The binder covered a largely helical surface of a hemerythrin-like domain-containing protein from a Gammaproteobacteria bacterium, where a loop and neighboring helices present nonpolar side chains bordered by polar ones. All structures and binding effects described here were computed, and none was measured.

Target sequence: MSKYELPVLSASDMPRVAFESMNDTHFEELELINKLGASLLEGLQDKHFYDDISDKLSLWVEHTREHFANENQLMENCSFPALAVHSGEHQRVIEQLEKIQAQWLDQHQVEPLAEYVFNDWVAWFDQHVNTMDMMTAQYLSQVFPESET

Starting binder, a 93-residue miniprotein: NFKEEVRRIYESRLSDAETEAALRAAFPELTDSAIDILMELLRAAAGAPSEERAERAFERLLRILYRGYENMMRYVRRVRRRLRRRRGGRRRR

Computed backbone of the complex, before any changes:
């Protein structure tokens, strides 16, 4: 029925990895993207939500920069052999987010942003966490046991 | 199985291009990004300072990769079933 449905990403569908601080950061991402999704659905019907969309989008993009920077630092600290590959994918996605944000601020077209958030990004996030993050987190857990004191 | 195929490819001493092609053929469900990570991890194991250290690094790597692969395949199957339901197929009832 609806083209877009909330939540953008359900907590029960959130992929979990073997390194708990990454899971914490991913949960924060889920909260931000779901708030943005709610504003996008309102913005499809009411342009008074456009400032809220811009605010939520900015928060999400900034959190994603920190998210990727923190993962890159973890990989660097343990000399993760695939750092360049994993951090390169982070850079590609950051550039993509900056482009879609610039397009939104220039054109104020809700549909292209909603399509990216509800479909393209969700598909990417699911794949990325279950492939690159899964392998990276398993490696990190062997080097930095979080529960060990 | 995953471990047997990765070991066979690693022990064949192929070029980087040949190794990538072999991994893609053996595991067509893996994304380009996953293949790239596999390649870097296999190269790191092969570059260890002794044959004994290379073997230990490879065995540790293989265990890590197997856990990641299993989790990825379980999730991919779940997502495929969910997407079919969202497209209005058999789940209208």
């Amino acid at each position: 029925m609806s083209k877009y449905e909330l939540p953008v990403l359900s907590a029960s569908d959130m992929p979990r990895v073997a390194f708990e601080s990454m899971n914490d950061t991913h949960f924060e991402e889920l909260e931000l993207i779901n708030k943005l999704g709610a504003s996008l659905l309102e913005g499809l019907q009411d342009k008074h939500f456009y400032d809220d969309i811009s605010d939520k989008l900015s928060l999400w993009v900034e959190h994603t920069r920190e998210h990727f920077a923190n993962e890159n630092q973890l990989m660097e600290n343990c000399s993760f052999p695939a750092l360049a590959v994993h951090s390169g994918e982070h850079q590609r996605v950051i550039e993509q987010l900056e482009k879609i944000q610039a397009q939104w601020l220039d054109q104020h077209q809700v549909e292209p942003l909603a399509e990216y958030v509800f479909n393209d990004w969700v598909a990417w996030f699911d794949q990325h966490v279950n492939t690159m993050d899964m392998m990276t987190a398993q490696y990190l857990s062997q080097v930095f046991p979080e529960s060990e004191t | 199985n995953f471990k047997e195929e990765v070991r066979r490819i690693y022990e064949s001493r192929l070029s980087d291009a040949e190794t990538e092609a072999a991994l893609r053929a053996a595991f067509p469900e893996l994304t380009d990004s996953a293949i790239d990570i596999l390649m870097e991890l296999l190269r790191a194991a092969a570059g260890a300072p002794s044959e004994e250290r290379a073997e230990r690094a490879f065995e540790r790597l293989l265990r890590i990769l197997y856990r990641g692969y299993e989790n990825m395949m379980r999730y991919v199957r779940r997502v495929r079933r969910r997407l079919r339901r969202r497209r209005g197929g058999r789940r209208r009832r």

Binder helix 3 lay against target F80, P81, A82 and V85 and reached T131, M132 and M135. Binder helix 4 followed the target helix from D126 to Y139. Every mutation below was made in the binder, on the current lead, which at first was the starting design.

Trial 1 introduced G68A/Y75T in helix 4. G68 had only grazed target N130 and M134, while Y75 had packed against D126 and N130 and hydrogen-bonded to D126. The variant was a much better predicted binder and became the current lead. A68 contacted target M134, M135 and Q138, and T75 touched P15 and hydrogen-bonded to N130. Alanine may have filled a gap and steadied the helix, although neither mutation was tested alone.

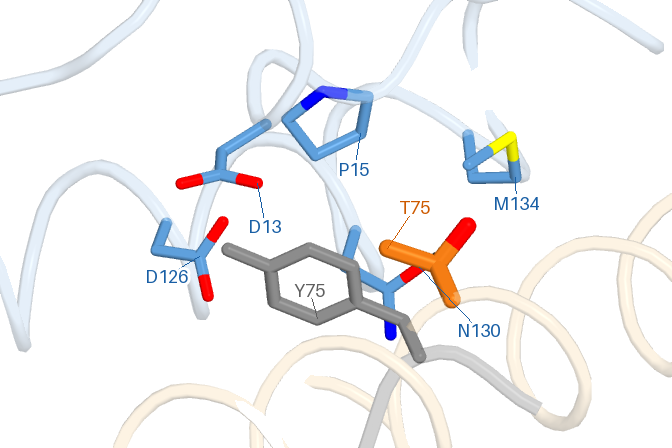
Y75T with target P15, D126 and N130; close-ups show the old side chain in gray, the new in orange and target residues in blue. In every panel, a dashed line is a polar contact in that particular model; a bond that most other predictions lack is treated as absent in the text.

In trial 2, L41I altered a helix 3 leucine that rested on target F80, P81 and Y139. This was predicted to impair binding severely. I41 lost those contacts and merely brushed target A82 and M135. Isoleucine branches close to the backbone and probably could not fill the same space.

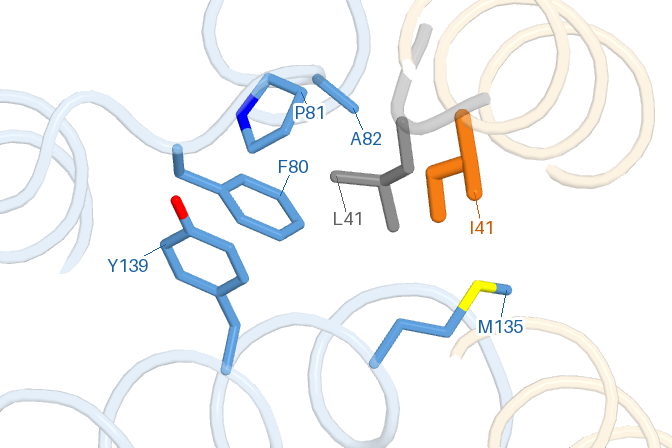
L41I with target F80, P81, A82, M135 and Y139.

Trial 3 combined R67Y/T75S. R67 had packed against target Q138, and T75 against P15 and N130, with a hydrogen bond to the latter. The result was a poorer predicted binder. Y67 scarcely reached Q138, and S75 retained only its packing on N130, so either loss could have contributed.

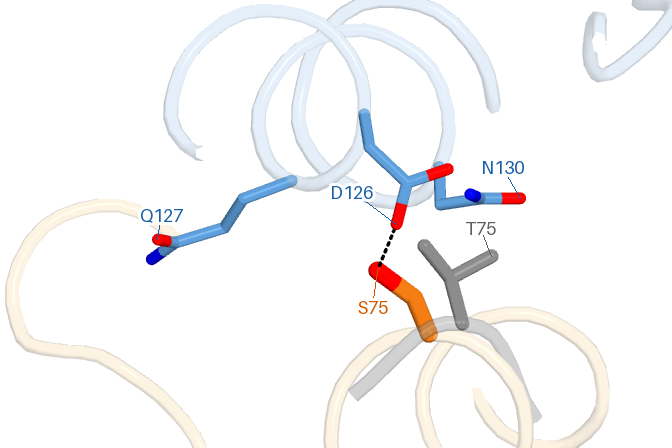
T75S with target D126, Q127 and N130, the old binder superimposed on the new pose.

Trial 4, T31Y/R60Y, replaced a loop threonine lying on target Q127 and a helix 4 arginine just within reach of Q142 and V143. Predicted binding was greatly impaired. Y31 touched target Q127 and T131, and Y60 met Y139, which binder L41 no longer contacted. The tyrosines may have disturbed existing packing, but with other contacts gained, the size of the loss was unexplained.

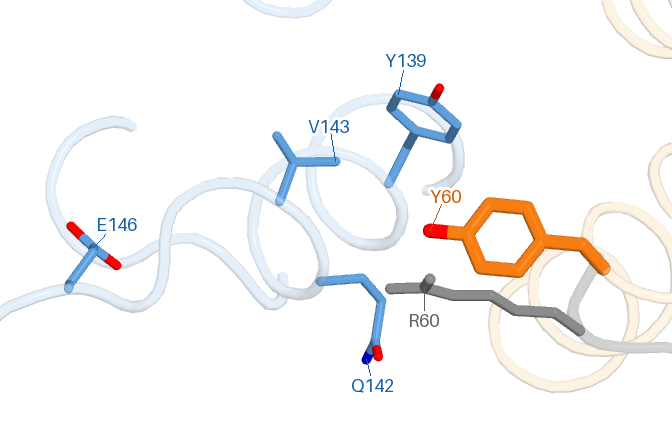
R60Y with target Y139, Q142 and V143.

Trial 5 applied A34E/L41I/A68Q/R86Q. A34 had sat on target T131, L41 on F80, P81 and Y139, and A68 on M134, M135 and Q138; binder R86 had only marginal contacts, including target F118. The variant was a far poorer predicted binder and could not be placed reliably. L41I had already been unfavorable alone, and larger polar residues may have crowded the two alanine sites.

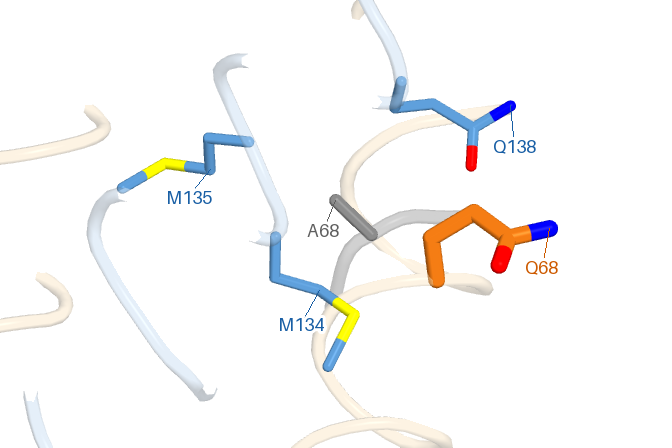
A68Q with target M134, M135 and Q138, the variant overlaid on the earlier pose.

In trial 6, M72S shortened a helix 4 side chain that contacted target N130, T131 and M134. The mutation was predicted to impair binding. S72 hydrogen-bonded to the backbone of N130 but lost T131, and binder T75 lost its own bond to N130. A small polar group apparently could not replace methionine's packing.

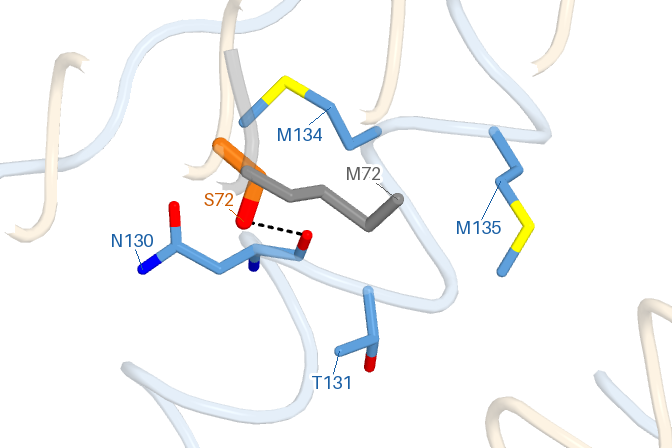
M72S with target N130, T131 and M134.

Trial 7 tested A34M/E40D/L41I/R82M. A34 had touched target T131, E40 target A82, and L41 target F80, P81 and Y139, while binder R82 had formed a salt bridge with target D13. The combination was predicted to impair binding heavily, and no dependable complex emerged. L41I was again a likely contributor, obscuring the effects of the other three.

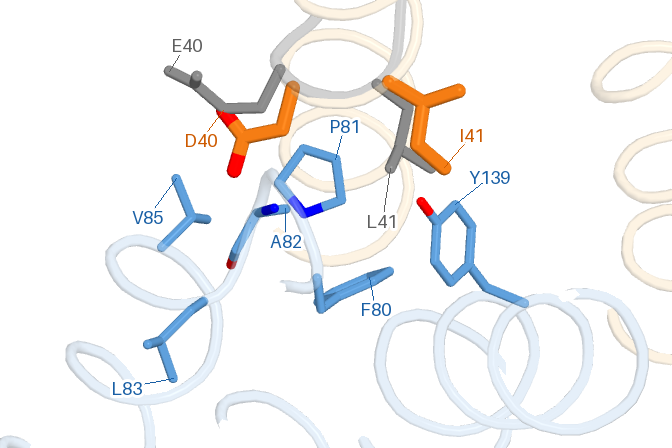
E40D/L41I with target F80, P81, A82 and Y139, the variant overlaid on the earlier pose.

Trial 8, R60Y/M72Y, exchanged the arginine near target Q142 and V143 and the methionine on N130, T131 and M134. This gave a much poorer predicted binder with an uncertain position on the target. A rigid ring may have fitted badly at 72, though R60Y had also featured in trial 4.

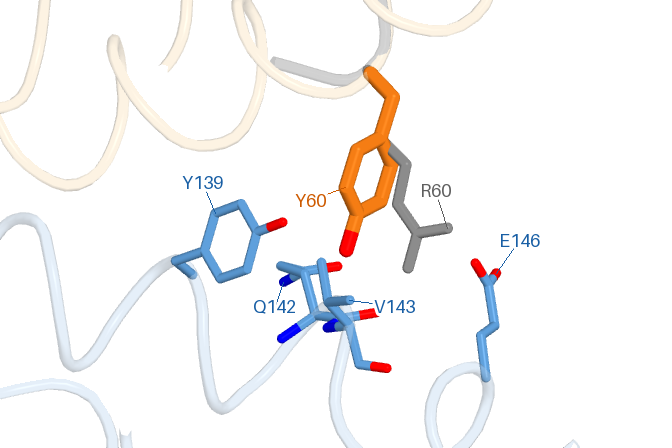
R60Y with target Y139, Q142 and V143, the variant overlaid on the earlier pose.

In trial 9, I37M changed a helix 3 residue surrounded by target A82, V85, H86, M132 and M135. It was predicted to improve binding and was carried forward. M37 gave up V85 but reached F80, and binder S33 gained a hydrogen bond to target E89. The longer, unbranched chain probably adapted better to this mostly nonpolar patch.

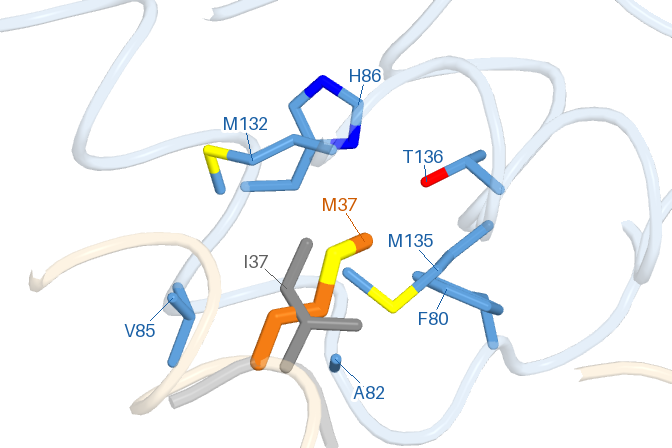
I37M with target F80, A82, V85, H86, M132 and M135.

Trial 10 paired T31P/T75Y, the latter restoring the starting tyrosine. T31 had contacted target Q127, and T75 had touched P15 and hydrogen-bonded to N130. This better predicted binder became the current lead. P31 packed against target Q127 and T131, Y75 spanned D126, Q127 and N130, and binder S33 switched its hydrogen bond to T131. Proline may have stiffened the loop while tyrosine covered more surface, but their contributions were not separated.

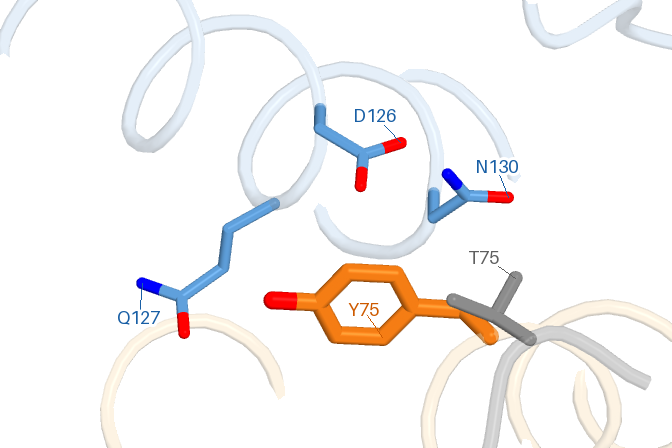
T75Y with target D126, Q127 and N130, the old binder superimposed on the new pose.

Trial 11 made M37L/R67Y/N71Y/Y75T. M37 had occupied the patch between target F80 and M135, R67 had touched Q138, N71 had touched M134, and Y75 had covered D126, Q127 and N130. The variant was a far poorer predicted binder. Its pose shifted, with Y71 hydrogen-bonding to the backbone of target R16, Y67 hardly meeting Q138, and T75 packing only on P15. L37 kept most of methionine's partners, so altered helix 4 contacts, including a lost salt bridge from binder R78 to target D126, may have mattered more.

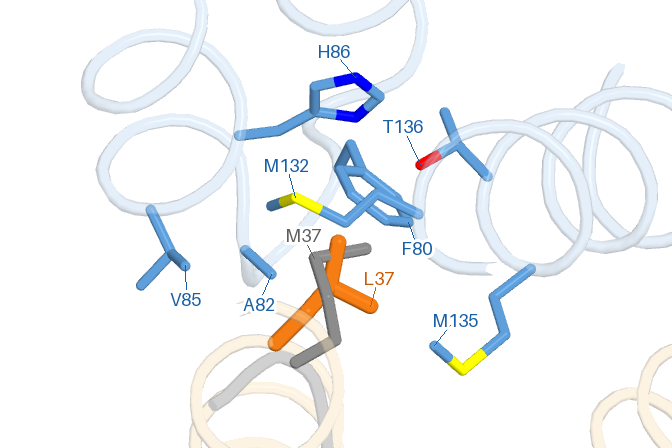
M37L with target F80, A82, H86, M132 and M135.

Trial 12 introduced S33D/D36L in helix 3. S33 had hydrogen-bonded to target T131 and packed against M132, whereas D36 had just skimmed V85. Predicted binding was essentially unchanged, and the current lead stood. D33 kept only the M132 contact and L36 stayed peripheral, suggesting that the hydrogen bond was dispensable.

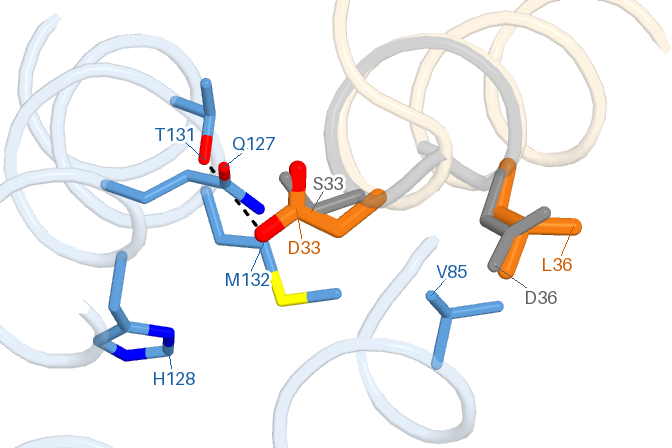
S33D/D36L with target V85, T131 and M132.

Trial 13 comprised D36L/L41F/L65M/N71G. D36 had bordered target V85, L41 had packed against F80, P81 and A82, L65 against M135, and N71 against M134. Together they were predicted to improve binding, and all four were retained. F41 kept leucine's partners and added target M135 and Y139, while L36, M65 and G71 made only faint contacts. The broad aromatic ring was the most plausible source of the gain, although it was not tested alone.

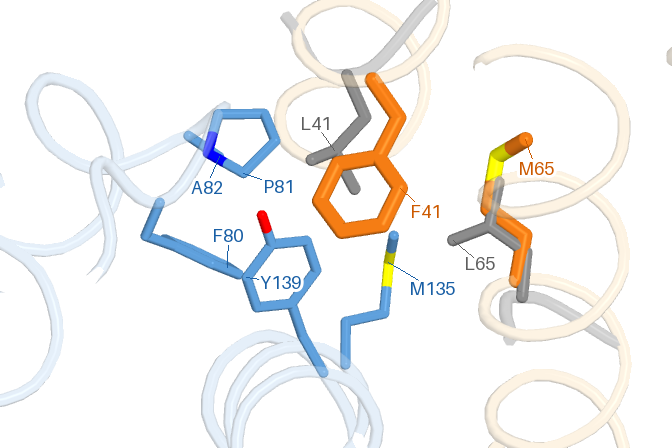
L41F/L65M with target F80, P81, A82, M135 and Y139.

In trial 14, the mutations were L36Y/M37R/M72I/Y75T. L36 had lain at the edge of target V85, M37 in the nonpolar patch, M72 on T131 and M135, and Y75 on D126, Q127 and N130. The product was a much poorer predicted binder for which no reliable pose was found. Burying a charge at 37 was a likely cost, possibly compounded by changes at 72 and 75.

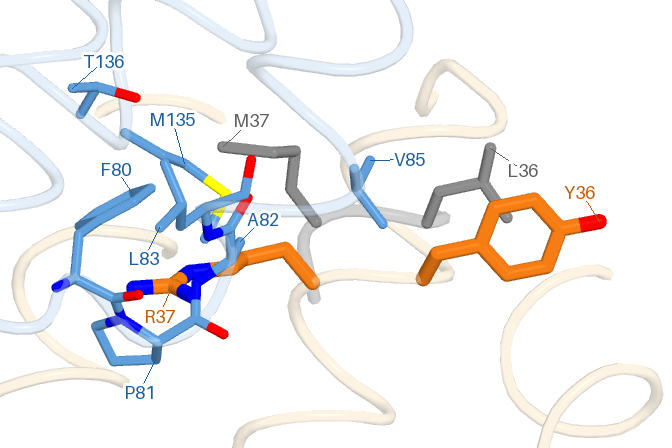
M37R/L36Y with target F80, A82, V85 and M135, the variant overlaid on the earlier pose.

Trial 15, S33D/M39R, replaced the serine bonded to target T131 and a helix 3 methionine with no persistent target contact. The variant was a comparable predicted binder and was not adopted. D33 hydrogen-bonded to target Q127 but approached the like-charged E89, effects that may have offset each other. R39 only grazed target V85.

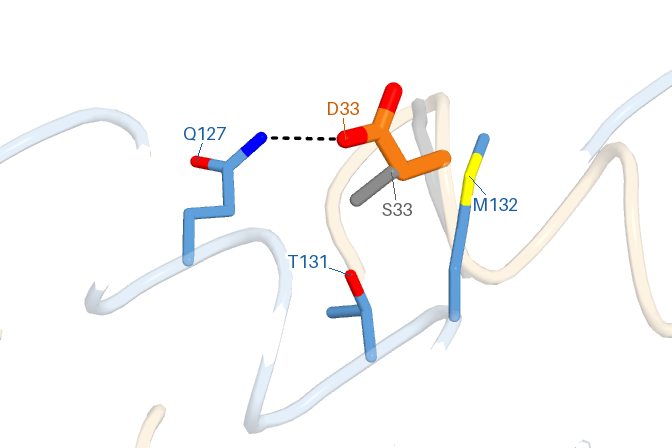
S33D with target Q127, T131 and M132.

In trial 16, L38M altered a helix 3 leucine packed against target M135. The mutation was predicted to leave binding about the same and was not kept. M38 preserved the contact, suggesting that either nonpolar chain suited the site.

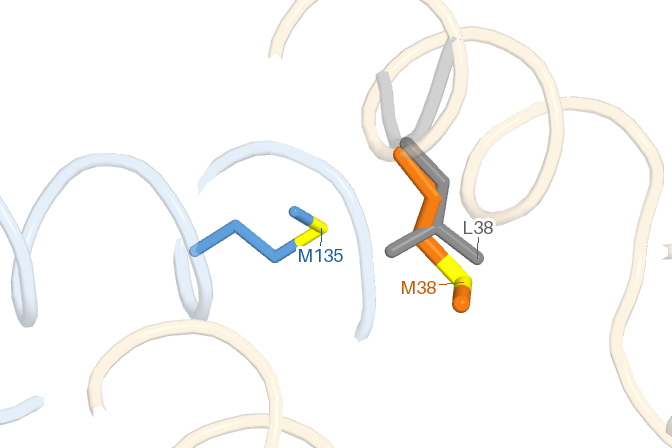
L38M with target M135.

Trial 17 applied P31T/S33E/A68G/Y75R. P31 had touched target Q127 and T131, S33 had touched T131 and M132, A68 had rested on M134 and M135, and Y75 had spanned D126, Q127 and N130. Binding was predicted to be strongly impaired. T31 lost T131, G68 barely reached the target, and E33 lay near the negative target E89. R75 formed a salt bridge with target D126, but binder R82 lost its own. Thinner packing and charge repulsion may both have contributed.

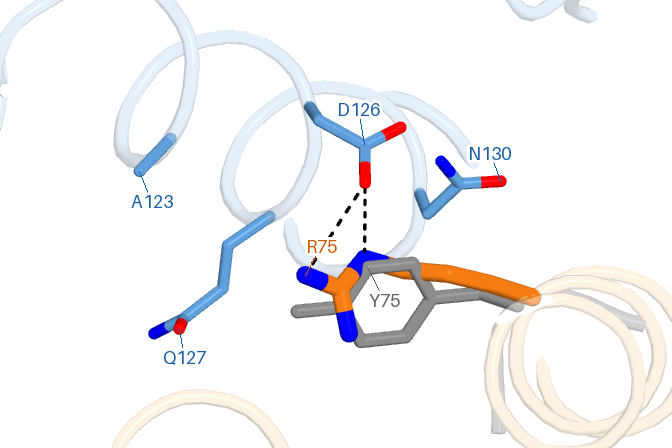
Y75R with target D126, Q127 and N130.

The best design overall came from trial 13 and carried T31P/D36L/I37M/L41F/L65M/G68A/N71G. It was a far better predicted binder than the starting design, with a confidently modelled interface.

Final binder sequence: NFKEEVRRIYESRLSDAETEAALRAAFPELPDSAILMLMEFLRAAAGAPSEERAERAFERLLRIMYRAYEGMMRYVRRVRRRLRRRRGGRRRR

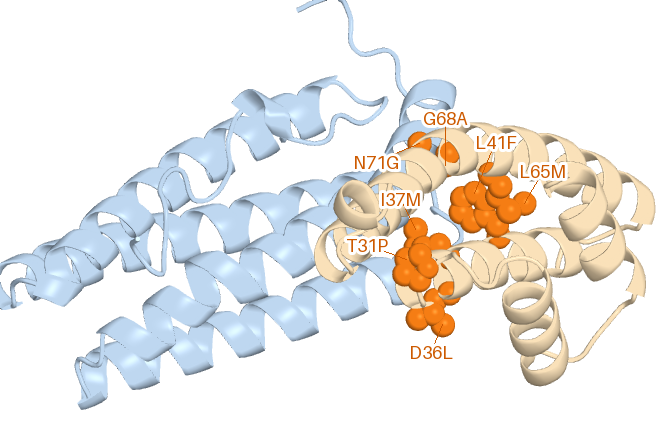
The final complex, with the target in pale blue, the binder in pale orange and side chains differing from the start as orange spheres.

The predictions favored a nonpolar center, with flexible methionine at binder position 37 against target F80, A82, M132 and M135, phenylalanine at 41 between P81 and Y139, and methionine at 72 on T131 and M135. The favored design also had small alanines at 34 and 68, proline at 31 and tyrosine at 75, though none was tested alone, with binder R78 and R82 pairing with target D126. Position 38 accepted leucine or methionine, and 33, 36 and 39 tolerated the paired changes of trials 12 and 15. The predictions argued most directly against isoleucine at 41 and serine at 72. On the weaker evidence of combined mutations, they also disfavored arginine at 37, larger residues at 34 and 68, and tyrosine at 60 or 67.